Changing a minibinder against a bacterial DNA repair methyltransferase

The target was a bacterial methylated-DNA--protein-cysteine methyltransferase, which repairs DNA by moving a methyl group from a damaged base onto one of its own cysteines. Its binding site spanned helices and loops, with hydrophobic patches beside a surface rich in glutamate.

Target sequence: MMKAYIQEISHEILNATVVGNDNVVYAVVIGDRKMPEWIYKKLKVVNGENKAAKQIMEYLEGLRKSFSVKPVYLIGTPFQIKVWEETLRIPYGSVISYKALAEKLGIPKGARAIGAALGKNPIPIIVPCHRVLRSDGKIGGFSAGIEVKKRLLSLEAESKD

The starting binder had 78 residues and three helices: SMQAILERIVNPNGGNKRERKERYLARLMKALKRKIQKIQQRMEESGGSEEGAPTDEDIEDLKRILRKILKVMKKLAQ

Binder helix 1 lay against target Val95, Leu133 and Leu153, helix 2 faced target Glu12, Glu61 and Glu158, and helix 3 passed target Lys54, Glu58 and Leu63. All structures and outcomes here were computed, and experiments might show something different. Each design was compared with the parent sequence, meaning the best one up to that point. Residues belong to the binder unless marked as the target's.

1. Carrying Ala31 to Leu and Glu57 to Phe, the binder formed a weaker predicted interaction than the starting sequence did. On helix 2, Leu31 kept alanine's contact with target Glu61 and also reached target Leu63. On helix 3, however, Phe57 gave up a salt bridge, a pairing of opposite charges, with target Lys54. Arg34 also lost its links to target His11 and Glu12. These polar losses may have outweighed the extra packing, and neither change was kept.

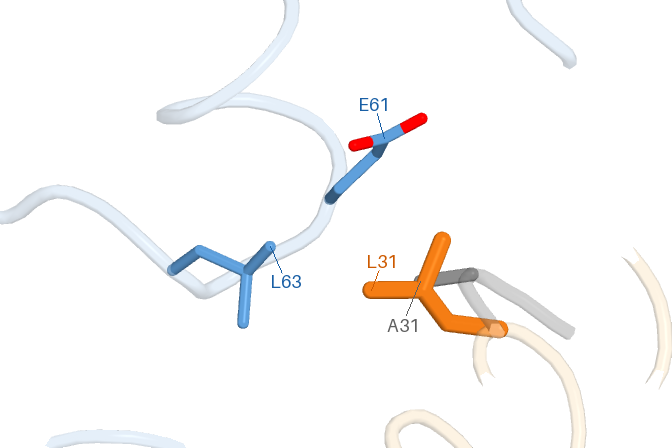
Ala31 to Leu is shown near target Glu61 and Leu63, with the old side chain gray, the new one orange and the target's residues blue. Each close-up shows one of several predicted models, with close polar atoms joined by dashes; the text goes by what most predictions agree on, which may be fewer bonds.

2. Leu6 to Tyr, Glu22 to Lys, Lys30 to Arg and Lys68 to His: a better binder, by prediction. On helix 1, Tyr6 retained leucine's packing against target Val95 and Leu153, added target Gly93 and Ala157, and hydrogen-bonded to the target backbone at Leu153 and Ala157. On helix 2, Arg30 formed a salt bridge with target Glu12, which lysine had only grazed, and the unchanged Arg23 paired with target Glu158. His68 stayed on target Leu63, while position 22 had no lasting contact either way. Tyr6 and Arg30 seemed the likeliest contributors, though neither was tested alone. All four changes entered the parent sequence.

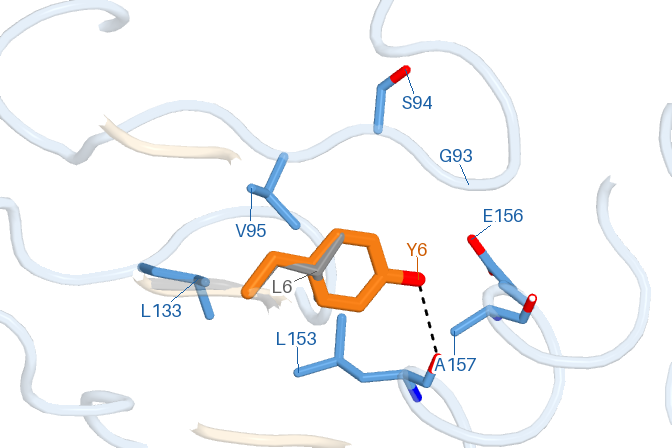
Leu6 to Tyr is shown with target Gly93, Val95, Leu153 and Ala157.

3. The predicted effect of Ile5 to Leu and Glu57 to Asp on binding was neutral. Position 5, on helix 1, shifted from target Ser135 and Gly137 to target Gly137, Lys138 and Ile139, while Tyr6 traded its backbone hydrogen bonding over to target Gly93. The shorter Asp57 no longer held target Lys54. Either that bridge mattered little or the new packing offset its loss. The parent sequence stayed as it was.

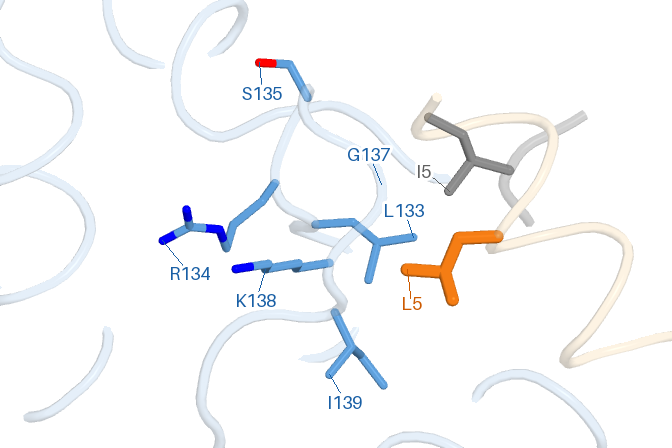
Ile5 to Leu is shown with target Ser135, Gly137, Lys138 and Ile139.

4. Introduced into the parent sequence, Arg20 to Lys, Lys21 to Leu, Arg27 to Ile and Arg64 to Glu produced a loss in predicted binding. Arg27, on helix 2, had bridged target Glu12 and Glu158, whereas isoleucine offered only packing. Lys20 loosened the contact with target Ala157, Leu21 lost a hydrogen bond to the backbone of target Lys160, and Glu64 on helix 3 disengaged. Removing so much positive charge probably suited this acidic surface poorly, and the changes were dropped.

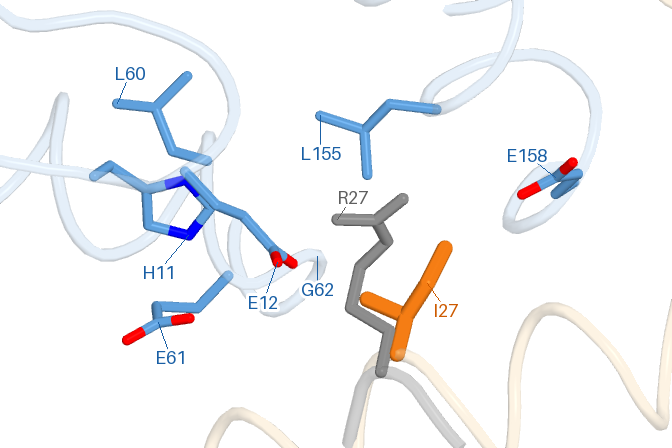
Arg27 to Ile is shown with target Glu12, Glu61, Leu155 and Glu158.

5. With Arg34 to Lys and Glu57 to Tyr, recognition of the target was predicted to deteriorate. Lys34, on helix 2, preserved the salt bridge to target Glu61 but not the hydrogen bond to target His11, perhaps because its amine spans less than arginine's broad guanidinium group. Tyr57 lost the pairing with target Lys54. Either loss could have been responsible, and the parent sequence stood.

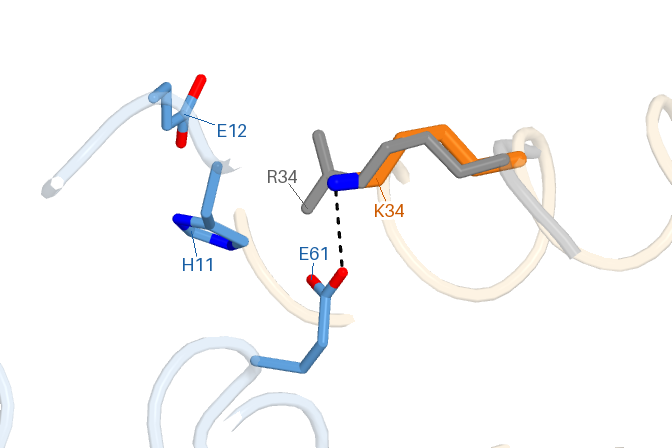
Arg34 to Lys is shown with target His11, Glu12 and Glu61.

6. Carrying Tyr24 to Leu, Arg27 to Lys, Arg30 to His and Glu57 to Trp, the binder formed a far weaker modelled interaction than the parent sequence did. Tyr24, on helix 2, had rested on target Gly62 and hydrogen-bonded to its backbone, and leucine did neither. Lys27 held only target Glu158, His30 let go of target Glu12, and Trp57 left target Lys54. Much of the polar network had gone at once, which plausibly explained the size of the loss. Nothing was carried forward.

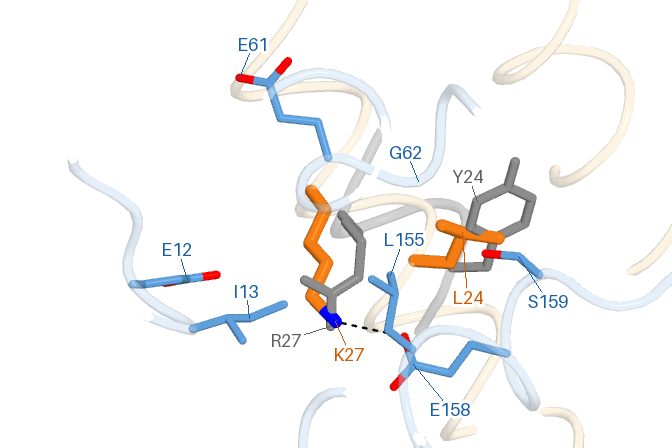
Arg27 to Lys and Tyr24 to Leu are shown with target Glu12, Gly62, Glu158 and Ser159.

7. Tyr6 to Leu, Tyr24 to Gln, Arg27 to Gln and His68 to Trp: a far worse binder in the prediction. Leu6 could not make tyrosine's hydrogen bonds, Gln24 touched only target Ser159, and Gln27 exchanged arginine's salt bridges for a hydrogen bond to the backbone of target Leu60. Trp68 added contact with target Lys65, apparently too little to compensate. The design was set aside.

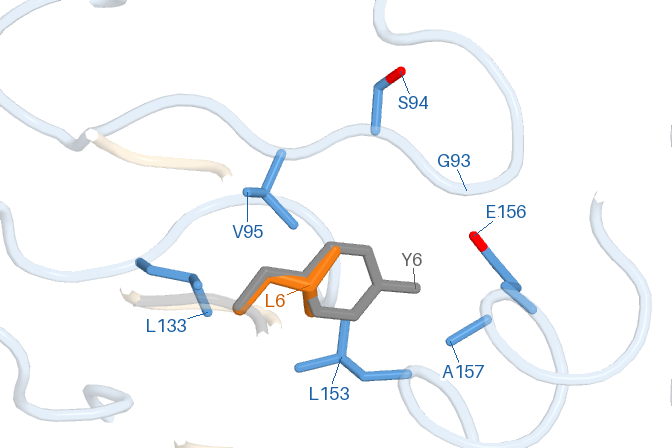
Tyr6 to Leu is shown with target Gly93, Val95, Leu153 and Ala157.

8. The computed effect of Asn16 to Ser and Arg64 to Asn on binding was positive. Position 16, in a loop, had no stable contact before or after. Arg64 had paired with target Glu58 and both packed against and hydrogen-bonded to target Leu63, but it also lay near the target's own Arg64. Asn64 merely brushed target Leu63. Relief of charge repulsion may have helped, although the contacts did not fully explain the gain and Ser16 could have contributed. Both changes joined the parent sequence.

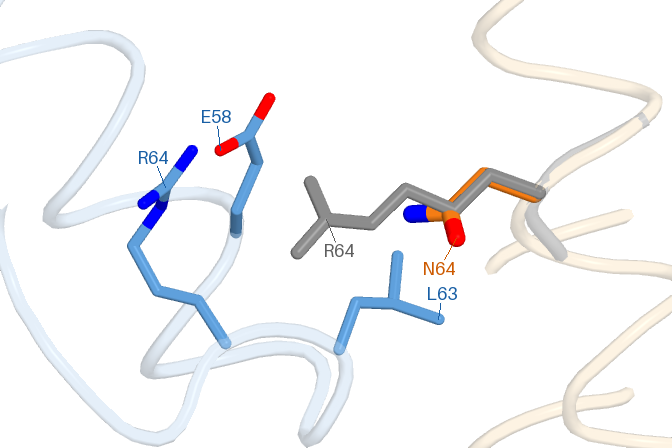
Binder Arg64 to Asn is shown with the target's Glu58, Leu63 and Arg64.

9. Introduced into the new parent sequence, Arg30 to Tyr and His68 to Met produced a loss in modelled binding. Uncharged Tyr30 forfeited the salt bridge to target Glu12, while Met68 lay on target Leu63 as histidine had. Elsewhere, Ala31 replaced Leu28 against target Leu63, and Asp61 lost a salt bridge to target Lys54. The missing charge pairs were a plausible cause, and neither change was retained.

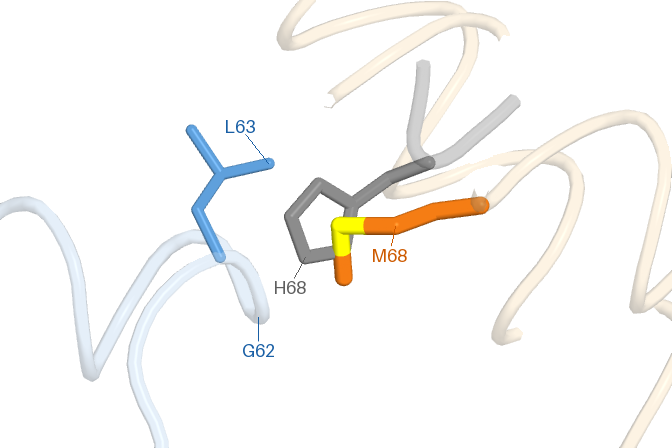
His68 to Met is shown with target Gly62 and Leu63.

10. With Arg8 to Ala and Glu44 to Lys, recognition of the target was expected to continue unaltered. These positions, on helices 1 and 2, made no persistent contact with the target in either form, which probably explained their tolerance of a different charge. The parent sequence was kept.

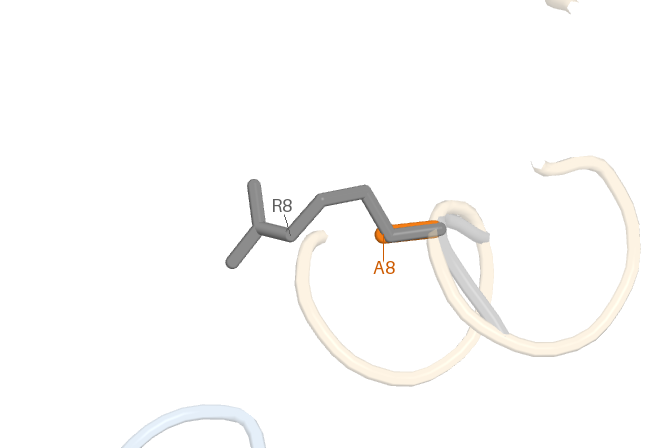
Arg8 to Ala is shown, with no target residue near enough to be drawn.

11. Carrying Arg23 to Glu, Glu57 to Asp, Asn64 to Tyr and Lys75 to His, the binder formed a weaker predicted interaction than the parent sequence did. Glu23, on helix 2, put a negative charge beside target Glu158, where arginine had made a salt bridge, and Asp57 again fell short of target Lys54. Tyr64 gained packing and a backbone hydrogen bond at target Leu63, while position 75 still only skimmed target Asp161. The electrostatic costs probably dominated, and the design was dropped.

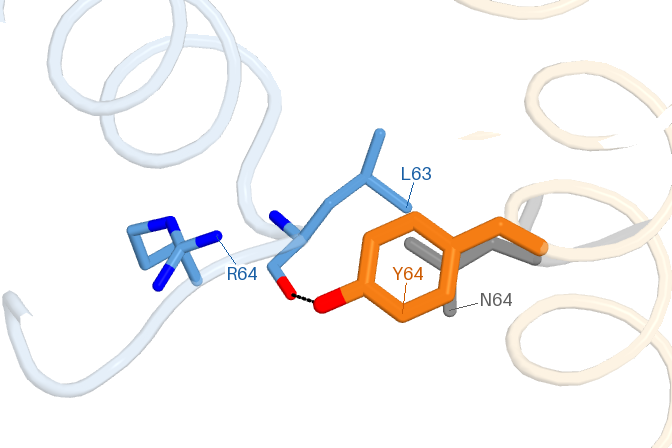
Asn64 to Tyr is shown with target Leu63 and Arg64.

12. Asp61 to Gln and His68 to Tyr: a worse binder, as modelled. On helix 3, neutral Gln61 removed a like charge near target Glu58 but also the salt bridge to target Lys54. Tyr68 kept the contact with target Leu63. The bridge may have been worth more than the repulsion cost, though the larger ring at 68 could also have mattered. The parent sequence remained.

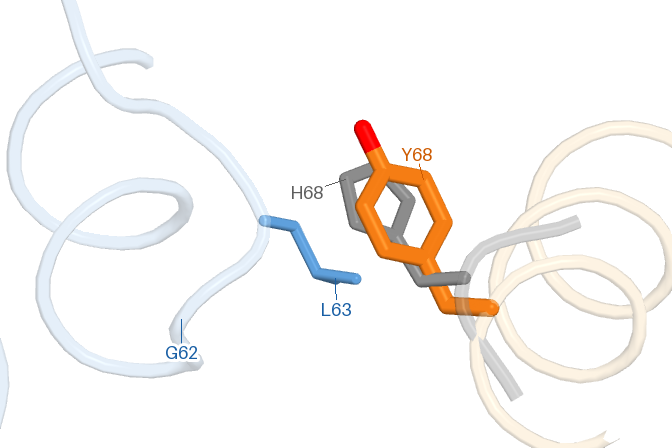
His68 to Tyr is shown with target Gly62 and Leu63.

13. The predicted effect of Ile9 to Lys, Arg27 to Lys, Leu28 to Ala and Arg30 to Phe on binding was strongly negative. The binder could not be placed reliably, so its new contacts were unknown. In the parent sequence, Ile9 lay against target Leu133 and Ile139, Leu28 met target Leu63, and both arginines paired with target glutamates. Putting a charge on a hydrophobic patch while disturbing helix 2 may have undermined the whole interface. The changes were discarded.

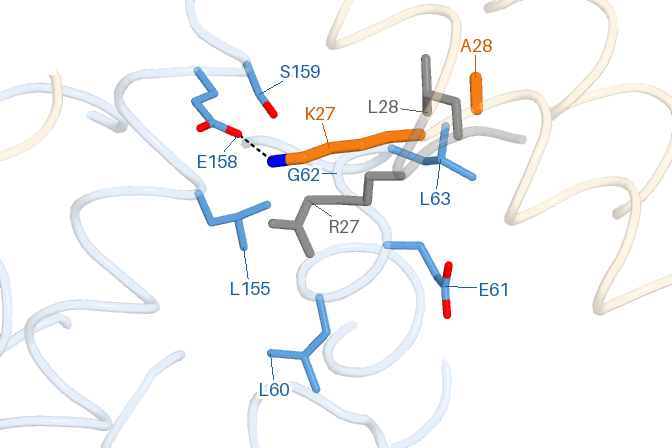
Arg27 to Lys and Leu28 to Ala are shown with target Glu61, Leu63, Leu155 and Glu158.

14. Introduced into the parent sequence, Tyr6 to Leu, Val10 to Met, Leu28 to Gly and Arg34 to Met produced a large loss in predicted binding. Again no dependable bound structure emerged. The changes removed the hydrogen-bonding groups of Tyr6 and Arg34 and lengthened a side chain that had fitted against target Leu153, Ser154 and Ala157. Glycine left no side chain for target Leu63 and may also have destabilized helix 2. The effects could not be separated, and none of the changes was kept.

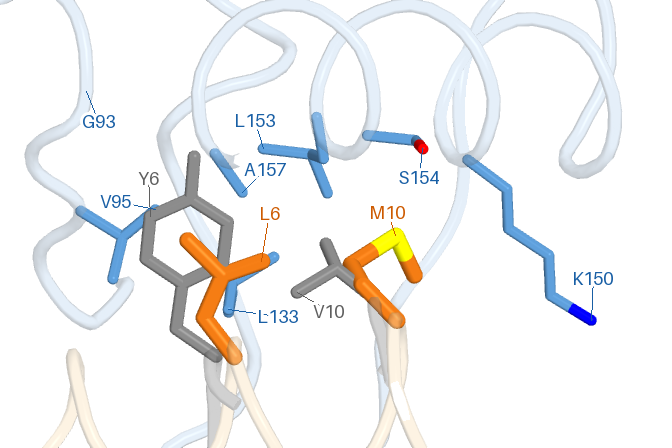
Tyr6 to Leu and Val10 to Met are shown with target Val95, Leu153, Ser154 and Ala157.

15. With Arg27 to Glu, Glu57 to Met, Ile65 to Leu and Lys75 to Arg, recognition of the target was predicted to deteriorate sharply. Glu27 lost arginine's salt bridges and faced target Glu12 with a like charge, while Met57 touched target Lys54 without pairing with it. Leu65 still met target Leu63, and Arg75 remained at the fringe. The charge reversal was the likeliest cause, though it was not isolated. The parent sequence stood.

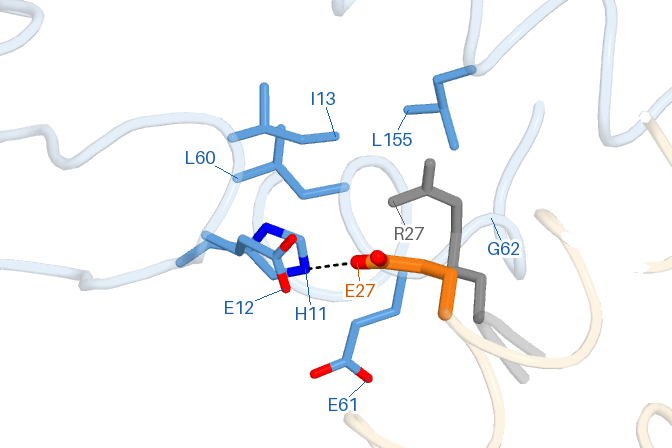
Arg27 to Glu is shown with target His11, Glu12, Glu61 and Leu155.

16. Carrying Glu60 to Gln and Met73 to Lys, the binder formed a computed interaction that roughly matched that of the parent sequence. Neither helix 3 position engaged the target consistently before or after, so there was presumably little to gain or lose. The changes were not adopted.

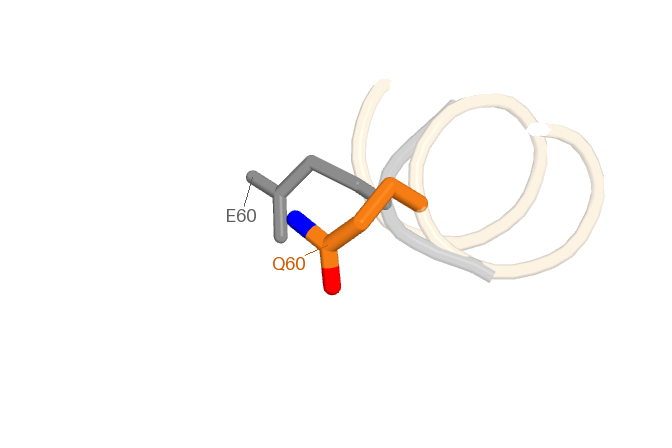
Glu60 to Gln is shown, with no target residue close enough to appear.

17. Met2 to Pro and Val10 to Leu: a worse binder, by prediction. Pro2 kept contact with target Val95, Ile96 and Ser97 but lacked methionine's reach to target Leu133. Leu10, although larger than valine, lost target Leu153. Ile9 also slipped off target Leu133 as Ile5 moved onto it, suggesting that helix 1 had settled less snugly. Both changes were dropped.

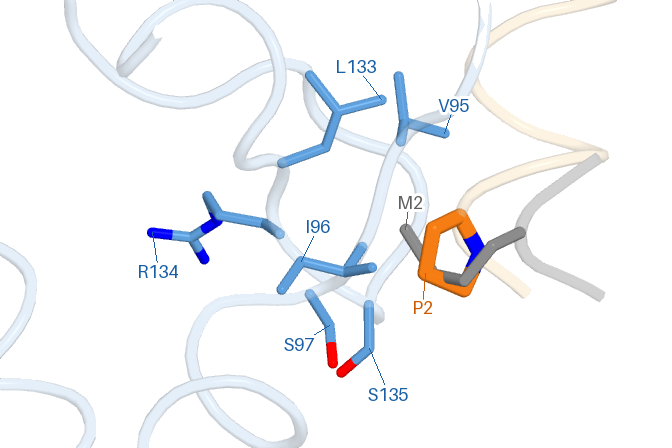
Met2 to Pro is shown with target Val95, Ile96, Ser97 and Leu133.

The best overall was design 8, which had a confidently modelled interface and was predicted to bind better than the start. It carried Leu6 to Tyr, Asn16 to Ser, Glu22 to Lys, Lys30 to Arg, Arg64 to Asn and Lys68 to His.

Final sequence: SMQAIYERIVNPNGGSKRERKKRYLARLMRALKRKIQKIQQRMEESGGSEEGAPTDEDIEDLKNILRHILKVMKKLAQ

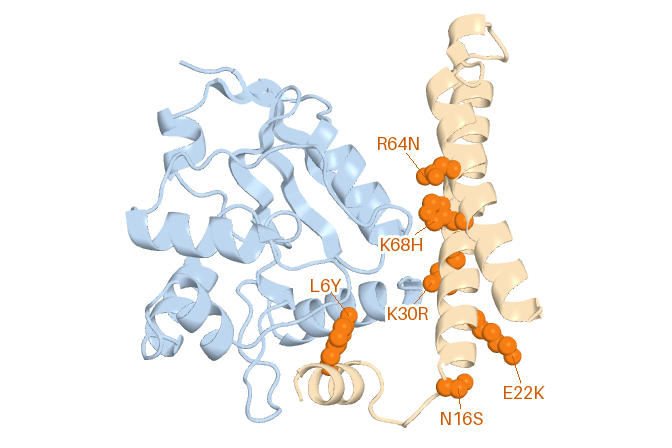
The whole final complex is shown with the target pale blue, the binder pale orange and the side chains that differ from the start as orange spheres.

Because changes always came in groups, the preferences at single positions were inferences. On helix 1, the predictions favored hydrophobic side chains at 2, 5, 9 and 10 over the patch around target Val95, Leu133 and Leu153, with a tyrosine at 6 that could both pack and hydrogen-bond. On helix 2, they favored arginines at 23, 27, 30 and 34 facing target Glu12, Glu61 and Glu158, with Tyr24 reaching the backbone of target Gly62. Leu28, Ile65 and His68 covered target Leu63. On helix 3, the favored arrangement had acidic residues at 57 and 61 near target Lys54 and a small neutral residue at 64. The predictions argued against neutralizing or reversing the helix 2 arginines, assuming that lysine could replace them, shrinking Leu28, or placing a charge on the target's hydrophobic patch.